# Shaping a minibinder for a papain-family domain

The target, a peptidase C1A papain C-terminal domain-containing protein from Mesangiospermae: MVFLLRAGSCWAFSAVAAIEGITYIKTGKLIPLSEQELVDCDINGTNHGCSGGFMQNAFEFVRSNHGLTSESKYPYKGFQEECRGNQLHDHVSTISGYKTVTTRSEHSLLEAVAKQPVSVAIDAGGFGFQFYSHGIFDGPCGSSLNHGVLAVGYGTTDKDKFWIVKNSWGAGWGEDGYIRMSRDVLDSEGLCGIATRASYPTK

The starting binder, 85 residues long: MVEEIIKKAYEQLKEINPEMSYEEFVSFLKSFYKGLNPEEAEKKAIEEEKAYEKMYGKDDTPKVKKVKKMLPTLIELAKFVEDLQ

Folding the sequences together gives this model.
């Protein structure tokens, strides 16, 4: 279900960023974690890119793996290689599992995001999202979930409510790698389906 | 023909997003145009261009100008969508 295959790994970036987020909240330390370990080693759950279910599989992998190695020890390559899991002894940033957010409820998503970063799936398939530069994005987009990203906050400017969403396309995309997306839209799925398949790690 | 248009669009895209691979870009195009005949594809792409212009029409930053220059290439691709799939 991955529409944009940055080596099939947006789900890994979303999951890692969520774990990095809760780790910082709980410990005060921002520890860069390895997306490459997920790409190489999370193969028992049949990951195929960036659906919302794949972030949940990544969280379960990290729980059962007793953490994840740091980015510096297992750097991102951009393609899948043979898993080096049998040589990895310094796992960091353990999680106890994950929870899902009530689907089709931006209110429930807001309650979850108020406490920690939340992995979400969206339809990133339009030109507007692909070439987003700045401002509050309000579409067009569908709700065919094909990209995993991270809801890190929300806000209001004048009358316009928005989500603050971290993408994985580098700091040159959007607002330093972030997008502000309209919040509390008429469709209960949220803009681009953002409220459809949200989940977060527990620590 | 279609490959030449894709390659032109990809070179334009790299000026906007250098981290996207060619394979990722082709996958995006196939998904965007999935299930559409050329007339439907062109209409969808033009509607996307209009939405982009509505949002950024007064924006003269280099990145937005590069996107605006690339969008006609993406619309041109719609004429050959059956060869893309």
């Amino acid at each position: 279900m991955v529409f944009l295959l940055r080596a099939g790994s947006c789900w890994a970036f979303s999951a890692v960023a969520a774990i990095e987020g809760i780790t910082y909240i709980k410990t005060g330390k921002l520890i860069p974690l390895s997306e490459q370990e997920l790409v190489d080693c999370d193969i028992n759950g049949t990951n195929h890119g960036c659906s919302g279910g794949f972030m949940q599989n990544a969280f379960e992998f990290v729980r059962s793996n007793h953490g994840l190695t740091s980015e510096s020890k297992y750097p991102y390559k951009g393609f899948q290689e043979e898993c080096r899991g049998n040589q990895l002894h310094d796992h960091v940033s353990t999680i106890s599992g994950y929870k899902t957010v009530t689907t089709r409820s931006e209110h429930s998503l807001l309650e979850a995001v108020a406490k920690q970063p939340v992995s979400v799936a969206i339809d990133a398939g339009g030109f507007g999202f692909q070439f987003y530069s700045h401002g509050i994005f309000d579409g067009p987009c569908g709700s065919s979930l094909n990209h995993g990203v991270l809801a890190v906050g929300y806000g209001t400017t004048d009358k316009d409510k928005f989500w603050i969403v971290k993408n994985s396309w580098g700091a040159g995309w959007g607002e330093d790698g972030y997008i502000r997306m309209s919040r509390d839209v008429l469709d209960s799925e949220g803009l681009c389906g953002i409220a459809t398949r949200a989940s977060y790690p527990t620590k | 023909m279609v490959e030449e248009i894709i390659k032109k669009a990809y070179e334009q895209l790299k000026e906007i997003n250098p981290e996207m691979s060619y394979e990722e870009f082709v996958s995006f195009l196939k998904s965007f145009y999935k299930g559409l005949n050329p007339e439907e594809a062109e209409k969808k792409a033009i509607e996307e261009e209009k939405a982009y212009e509505k949002m950024y029409g007064k924006d003269d930053t280099p990145k937005v100008k590069k996107v605006k220059k690339m969008l006609p290439t993406l619309i041109e691709l719609a004429k050959f969508v059956e060869d893309l799939q």

The target's site centers on a helical stretch bearing Phe127, Gln130 and Phe131, flanked by the loop from Tyr132 to Pro140 and the N-terminal segment around Leu5. Binder helices 2, 3 and 4 face it. All structures and binding effects here are computed, not measured.

## Round 1

Q: Do leucine 13 to phenylalanine and tyrosine 56 to methionine disrupt association with the target?

A: Yes, severely, by prediction. Helix 1's Phe13 gains packing on target Phe131, but helix 3's Met56 cannot replace tyrosine's hydrogen bonding to the backbone of target Ser133 and His134. Binder Tyr52 also loses its hold on Phe131.

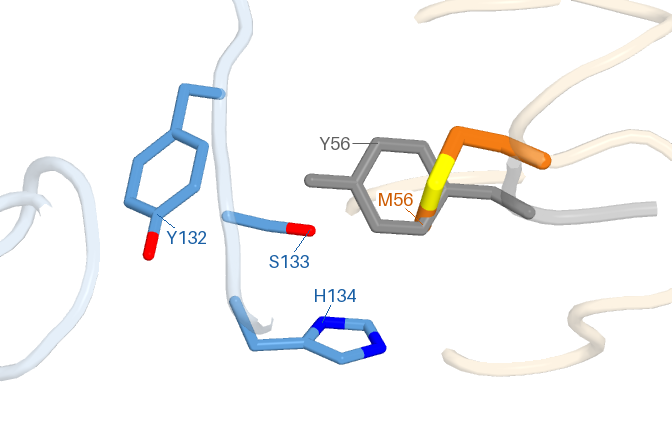
Tyrosine 56 to methionine beside target Ser133 and His134, with the old side chain gray, the new orange and the target blue. Only one of the repeated predictions is pictured each time, with dashes for its possible hydrogen bonds; the description keeps to bonds found in a majority of the models.

## Round 2

Q: Do asparagine 17 to valine and alanine 51 to serine make a stronger or weaker binder?

A: Much weaker, as modelled. Loop position 17 has no steady contact either way, and helix 3's position 51 still rests on target Pro140. Contacts are even gained elsewhere, so they leave the decline unexplained.

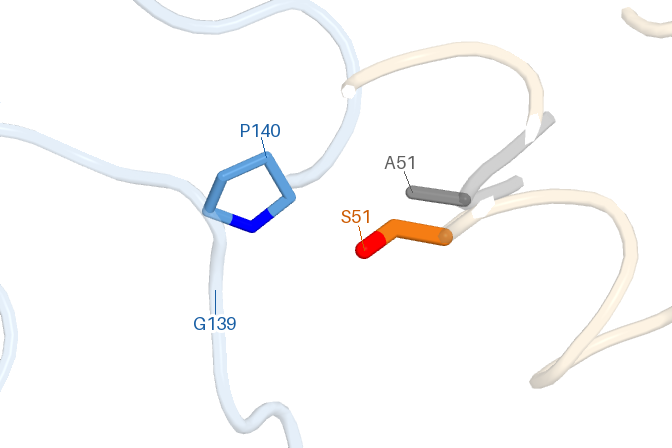
Alanine 51 to serine beside target Gly139 and Pro140.

## Round 3

Q: Are serine 27 to arginine and phenylalanine 28 to serine a help or a hindrance?

A: A predicted hindrance. Helix 2's Phe28 lies against target Leu4, Phe127 and Gln130, a surface that small, polar serine probably cannot cover. Binder Arg27 only grazes the target, and the pose shifts.

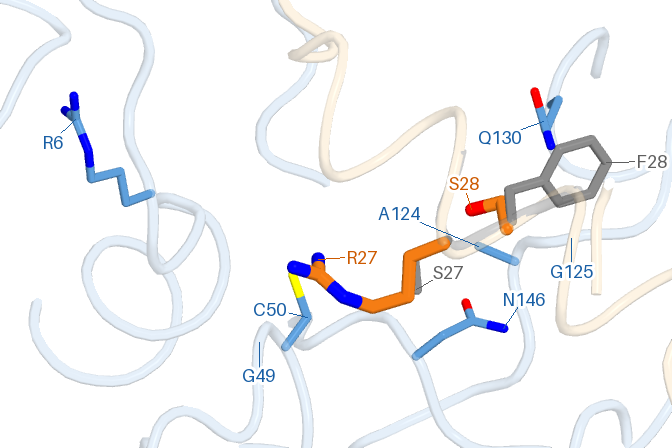
Serine 27 to arginine and phenylalanine 28 to serine near target Gly125, Gln130 and Asn146, with the old binder laid onto the new pose.

## Round 4

Q: How do glutamate 19 to aspartate and methionine 70 to leucine change affinity?

A: They probably raise it, by the calculation. The loop's Asp19 brushes target Arg6, where glutamate had no steady contact. Helix 4's Leu70 keeps methionine's packing on target Phe131, perhaps more economically, being less flexible. Binder Lys63 gains a hydrogen bond to target Tyr132's backbone. Both replacements carry forward in the best design so far.

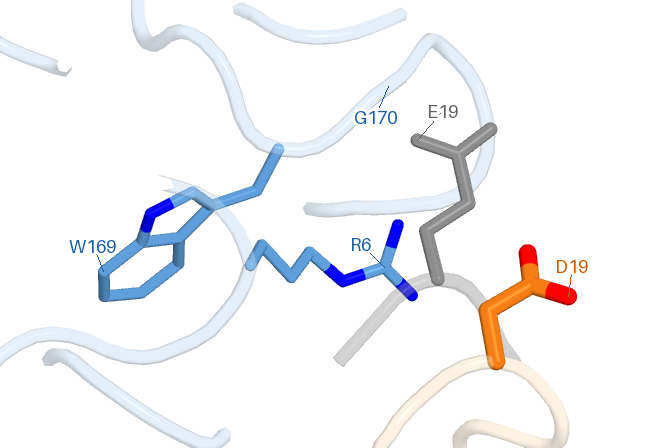
Glutamate 19 to aspartate near target Arg6 and Trp169.

## Round 5

Q: Do glutamate 24 to methionine and tyrosine 52 to phenylalanine improve binding?

A: No, predicted binding worsens. Helix 2's Met24 turns a glancing contact into packing on target Leu4 and Leu5. But helix 3's Phe52, lacking the hydroxyl, loses the hydrogen bond to target Phe131's backbone and most of its packing there, which may outweigh that gain.

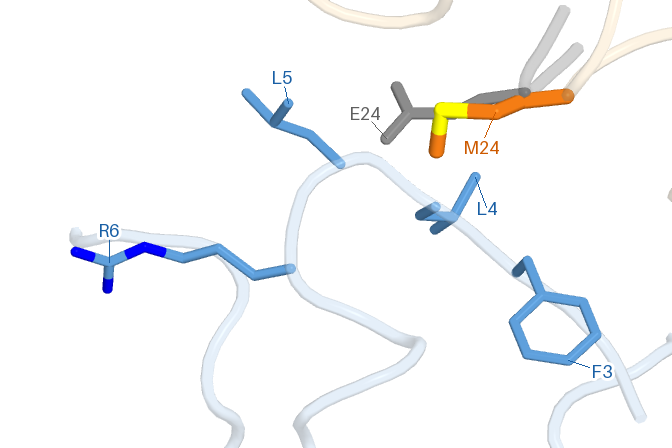
Glutamate 24 to methionine beside target Leu4, Leu5 and Arg6.

## Round 6

Q: Which way does affinity move with asparagine 17 to glutamine and methionine 55 to phenylalanine?

A: Upward, in the prediction. The longer Gln17 reaches from its loop to hydrogen-bond with target Gln130's side chain and backbone. Helix 3's Phe55 extends methionine's coverage of target Gly135 and Ile136 to Phe137 and Asp138, as suits a broad ring. Either could drive the gain, and both join the best design so far.

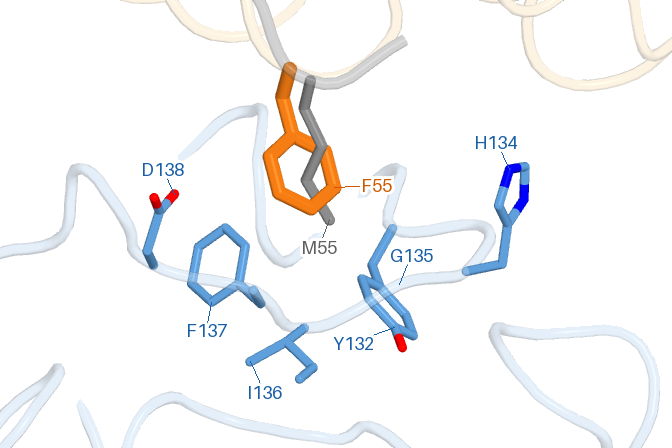
Methionine 55 to phenylalanine along target Gly135 to Asp138.

## Round 7

Q: Do phenylalanine 28 to isoleucine and glutamate 49 to histidine disrupt association?

A: Yes, the predicted disruption is large. Binder Ile28 keeps target Leu5 but misses Phe127 and Gln130, suggesting that hydrophobicity without reach is insufficient. Helix 3's His49 loses glutamate's faint contact with Phe127.

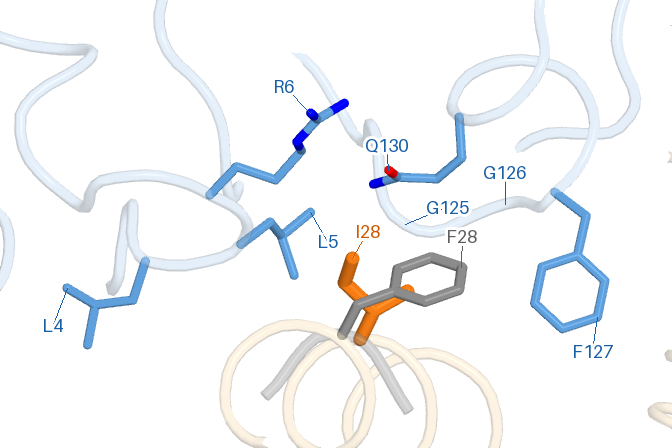
Phenylalanine 28 to isoleucine among target Leu5, Phe127 and Gln130.

## Round 8

Q: Is the variant with phenylalanine 28 to lysine and phenylalanine 55 to tryptophan stronger or weaker?

A: Far weaker, by prediction, with no reliable binding pose. Lysine may put charge against target Leu5 and Phe127, and tryptophan may crowd the target loop at Ile136, but both explanations are conjecture.

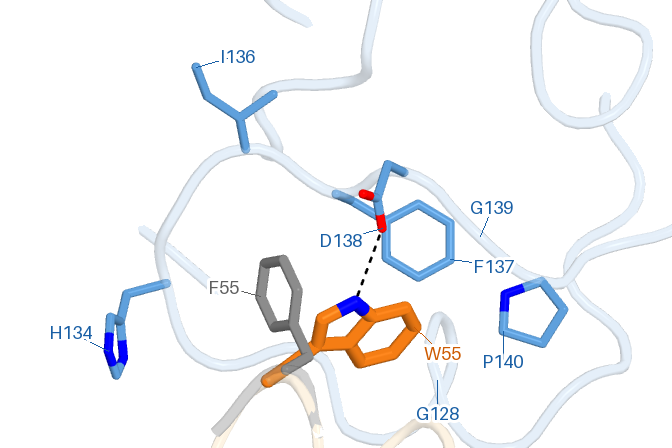
Phenylalanine 55 to tryptophan near target Ile136, Phe137 and Asp138.

## Round 9

Q: What is the verdict on glutamate 48 to glutamine and tyrosine 52 to phenylalanine?

A: A hindrance, as computed. Helix 3's Gln48 preserves glutamate's packing and backbone hydrogen bond at target Phe127, though without the charge. Binder Phe52 packs on target Phe131 but again lacks the hydrogen bond. The repetition suggests the hydroxyl matters, although its removal is never tested alone.

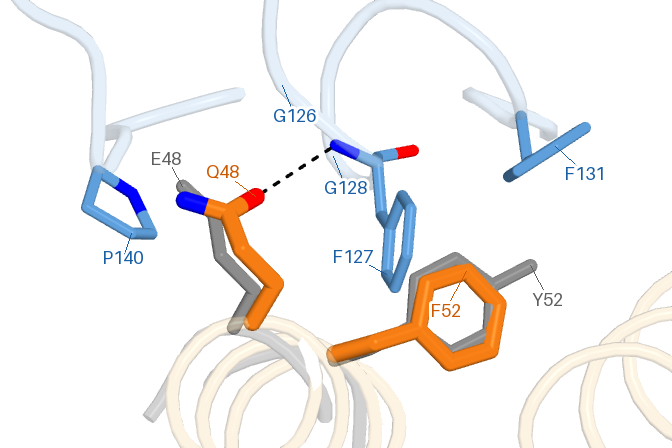
Glutamate 48 to glutamine and tyrosine 52 to phenylalanine beside target Phe127 and Phe131.

## Round 10

Q: How do glutamate 24 to glutamine and leucine 70 to arginine affect affinity?

A: They are expected to lower it sharply. In the best design so far, Glu24 lies against target Arg6 and hydrogen-bonds to Ala7's backbone; glutamine does neither. Binder Arg70 leaves target Phe131, plausibly because its charge suits that nonpolar spot poorly. The pose shifts.

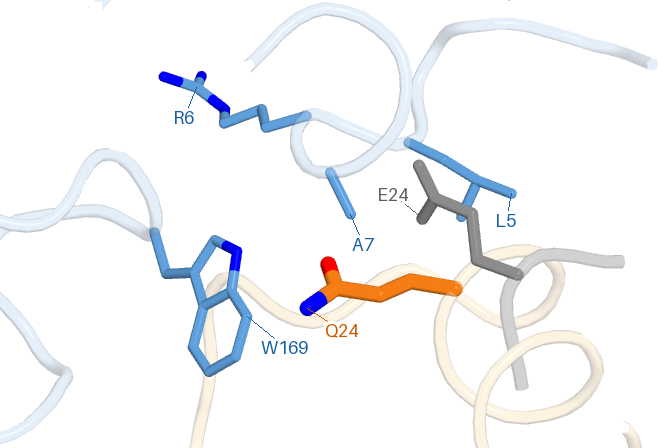
Glutamate 24 to glutamine near target Arg6, Ala7 and Trp169.

## Round 11

Q: Do phenylalanine 28 to asparagine and leucine 71 to phenylalanine improve binding?

A: No, modelled binding is much worse. Short, polar Asn28 gives up the ring's packing on target Leu5, Phe127 and Gln130. On helix 4, Leu71 bridges target Phe127 and Phe131, whereas the bulkier phenylalanine engages only Phe127.

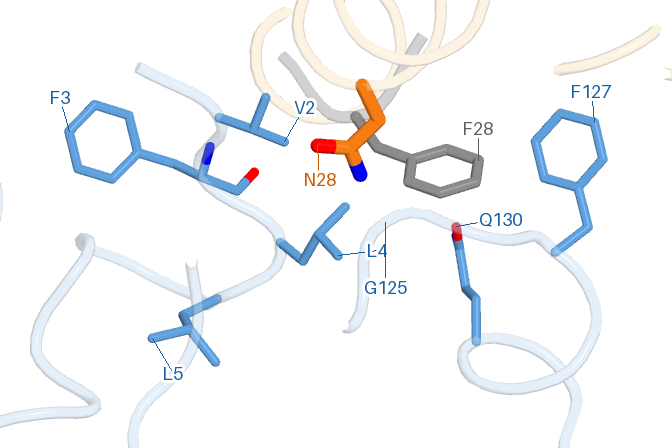
Phenylalanine 28 to asparagine near target Leu4, Phe127 and Gln130.

## Round 12

Q: Where does affinity go with glutamate 48 to methionine and phenylalanine 55 to leucine?

A: Steeply downward, by prediction, and the binder cannot be placed with confidence. Methionine presumably cannot reproduce glutamate's hydrogen bond to target Phe127's backbone, and leucine offers the target's Ile136 loop less surface.

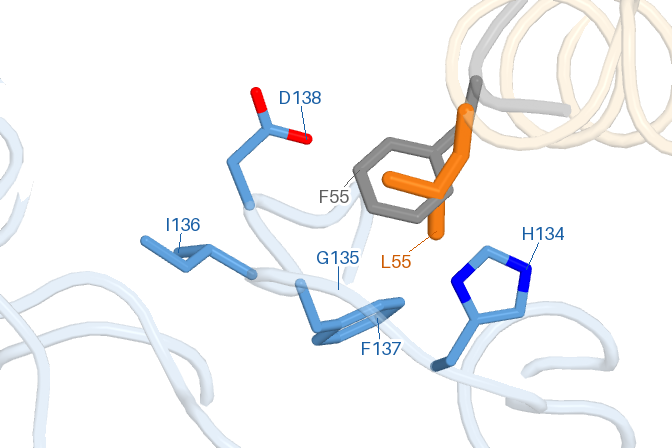
Phenylalanine 55 to leucine near target Gly135 to Asp138.

## Round 13

Q: Do lysine 63 to tyrosine and valine 67 to methionine disrupt association?

A: Yes, in the model. On helix 4, Tyr63 trades lysine's backbone hydrogen bond at target Tyr132 for one at Phe131, and both new side chains pack on that ring. Binder Leu71 loses it, perhaps through crowding.

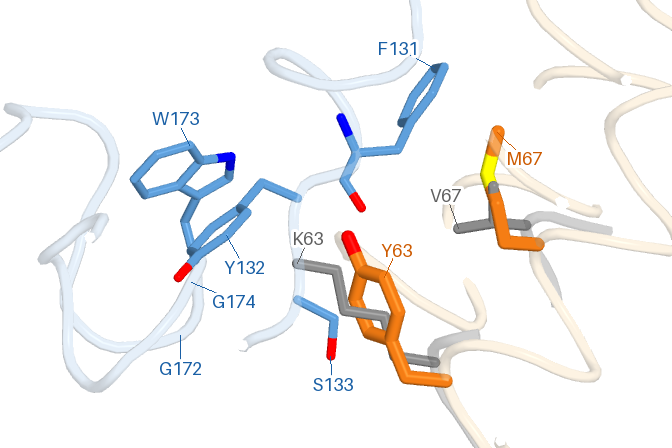
Lysine 63 to tyrosine and valine 67 to methionine beside target Phe131, Tyr132 and Ser133.

## Round 14

Q: Do alanine 45 to leucine and leucine 71 to phenylalanine give a stronger or weaker binder?

A: A far weaker one, as predicted. Helix 3's Leu45 touches target Phe127 just as alanine does, while binder Phe71 again misses target Phe131. Binder Glu48 stops packing on Phe127 and Leu74 on Phe131, suggesting that added bulk displaces neighbors.

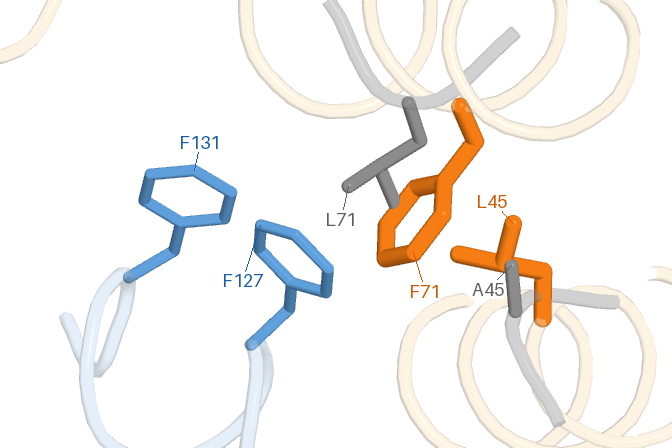
Alanine 45 to leucine and leucine 71 to phenylalanine around target Phe127 and Phe131.

## Round 15

Q: Do glutamate 24 to isoleucine and tyrosine 56 to serine help or hinder?

A: They hinder predicted binding greatly. Binder Ile24 exchanges glutamate's contacts at target Arg6 and Ala7 for packing on Leu4 and Leu5. Binder Ser56 keeps a hydroxyl but seems too short to reach target Ser133 and His134.

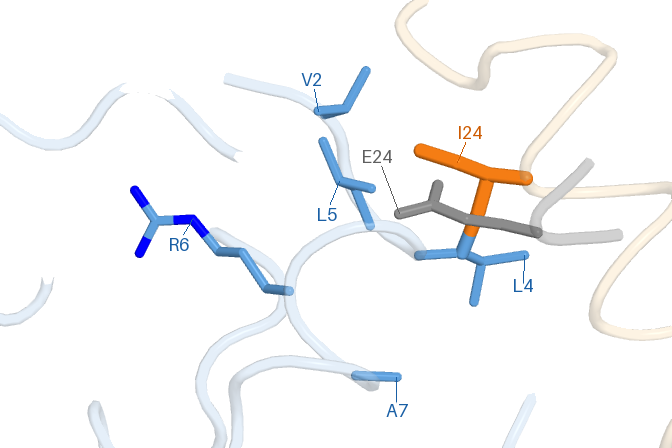
Glutamate 24 to isoleucine along target Leu4 to Ala7.

## What this target wants

The best design overall comes from round 6 and carries Gln17, Asp19, Phe55 and Leu70. It is predicted to bind far better than the start, with a confidently modelled interface.

Its sequence: MVEEIIKKAYEQLKEIQPDMSYEEFVSFLKSFYKGLNPEEAEKKAIEEEKAYEKFYGKDDTPKVKKVKKLLPTLIELAKFVEDLQ

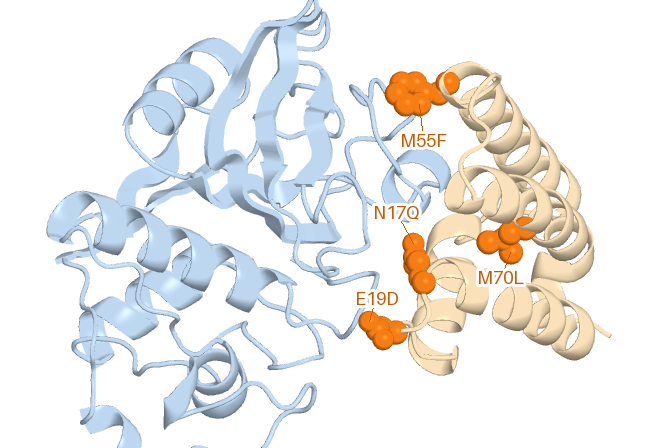
The whole final complex, with the target pale blue, the binder pale orange and side chains that differ from the start as orange spheres.

Because the replacements come in pairs, lessons about single positions remain inferences. The predictions favor a fitted nonpolar surface around target Phe127 and Phe131: phenylalanine at binder position 28, small residues at 45 and 67, and leucines at 70 and 71, supported by the untested Phe32 and Leu74. Phenylalanine at 55 covers the target's neighboring loop.

Around that core, they favor side chains that reach the target's backbone: binder Gln17 to Gln130, Glu24 to Ala7, Glu48 to Phe127, Tyr52 to Phe131, Tyr56 to Ser133 and His134, and Lys63 to Tyr132. They argue against trading those hydrogen bonds for hydrophobic contact, giving up the ring at 28, placing charge at 70, or adding bulk at 45, 67 and 71.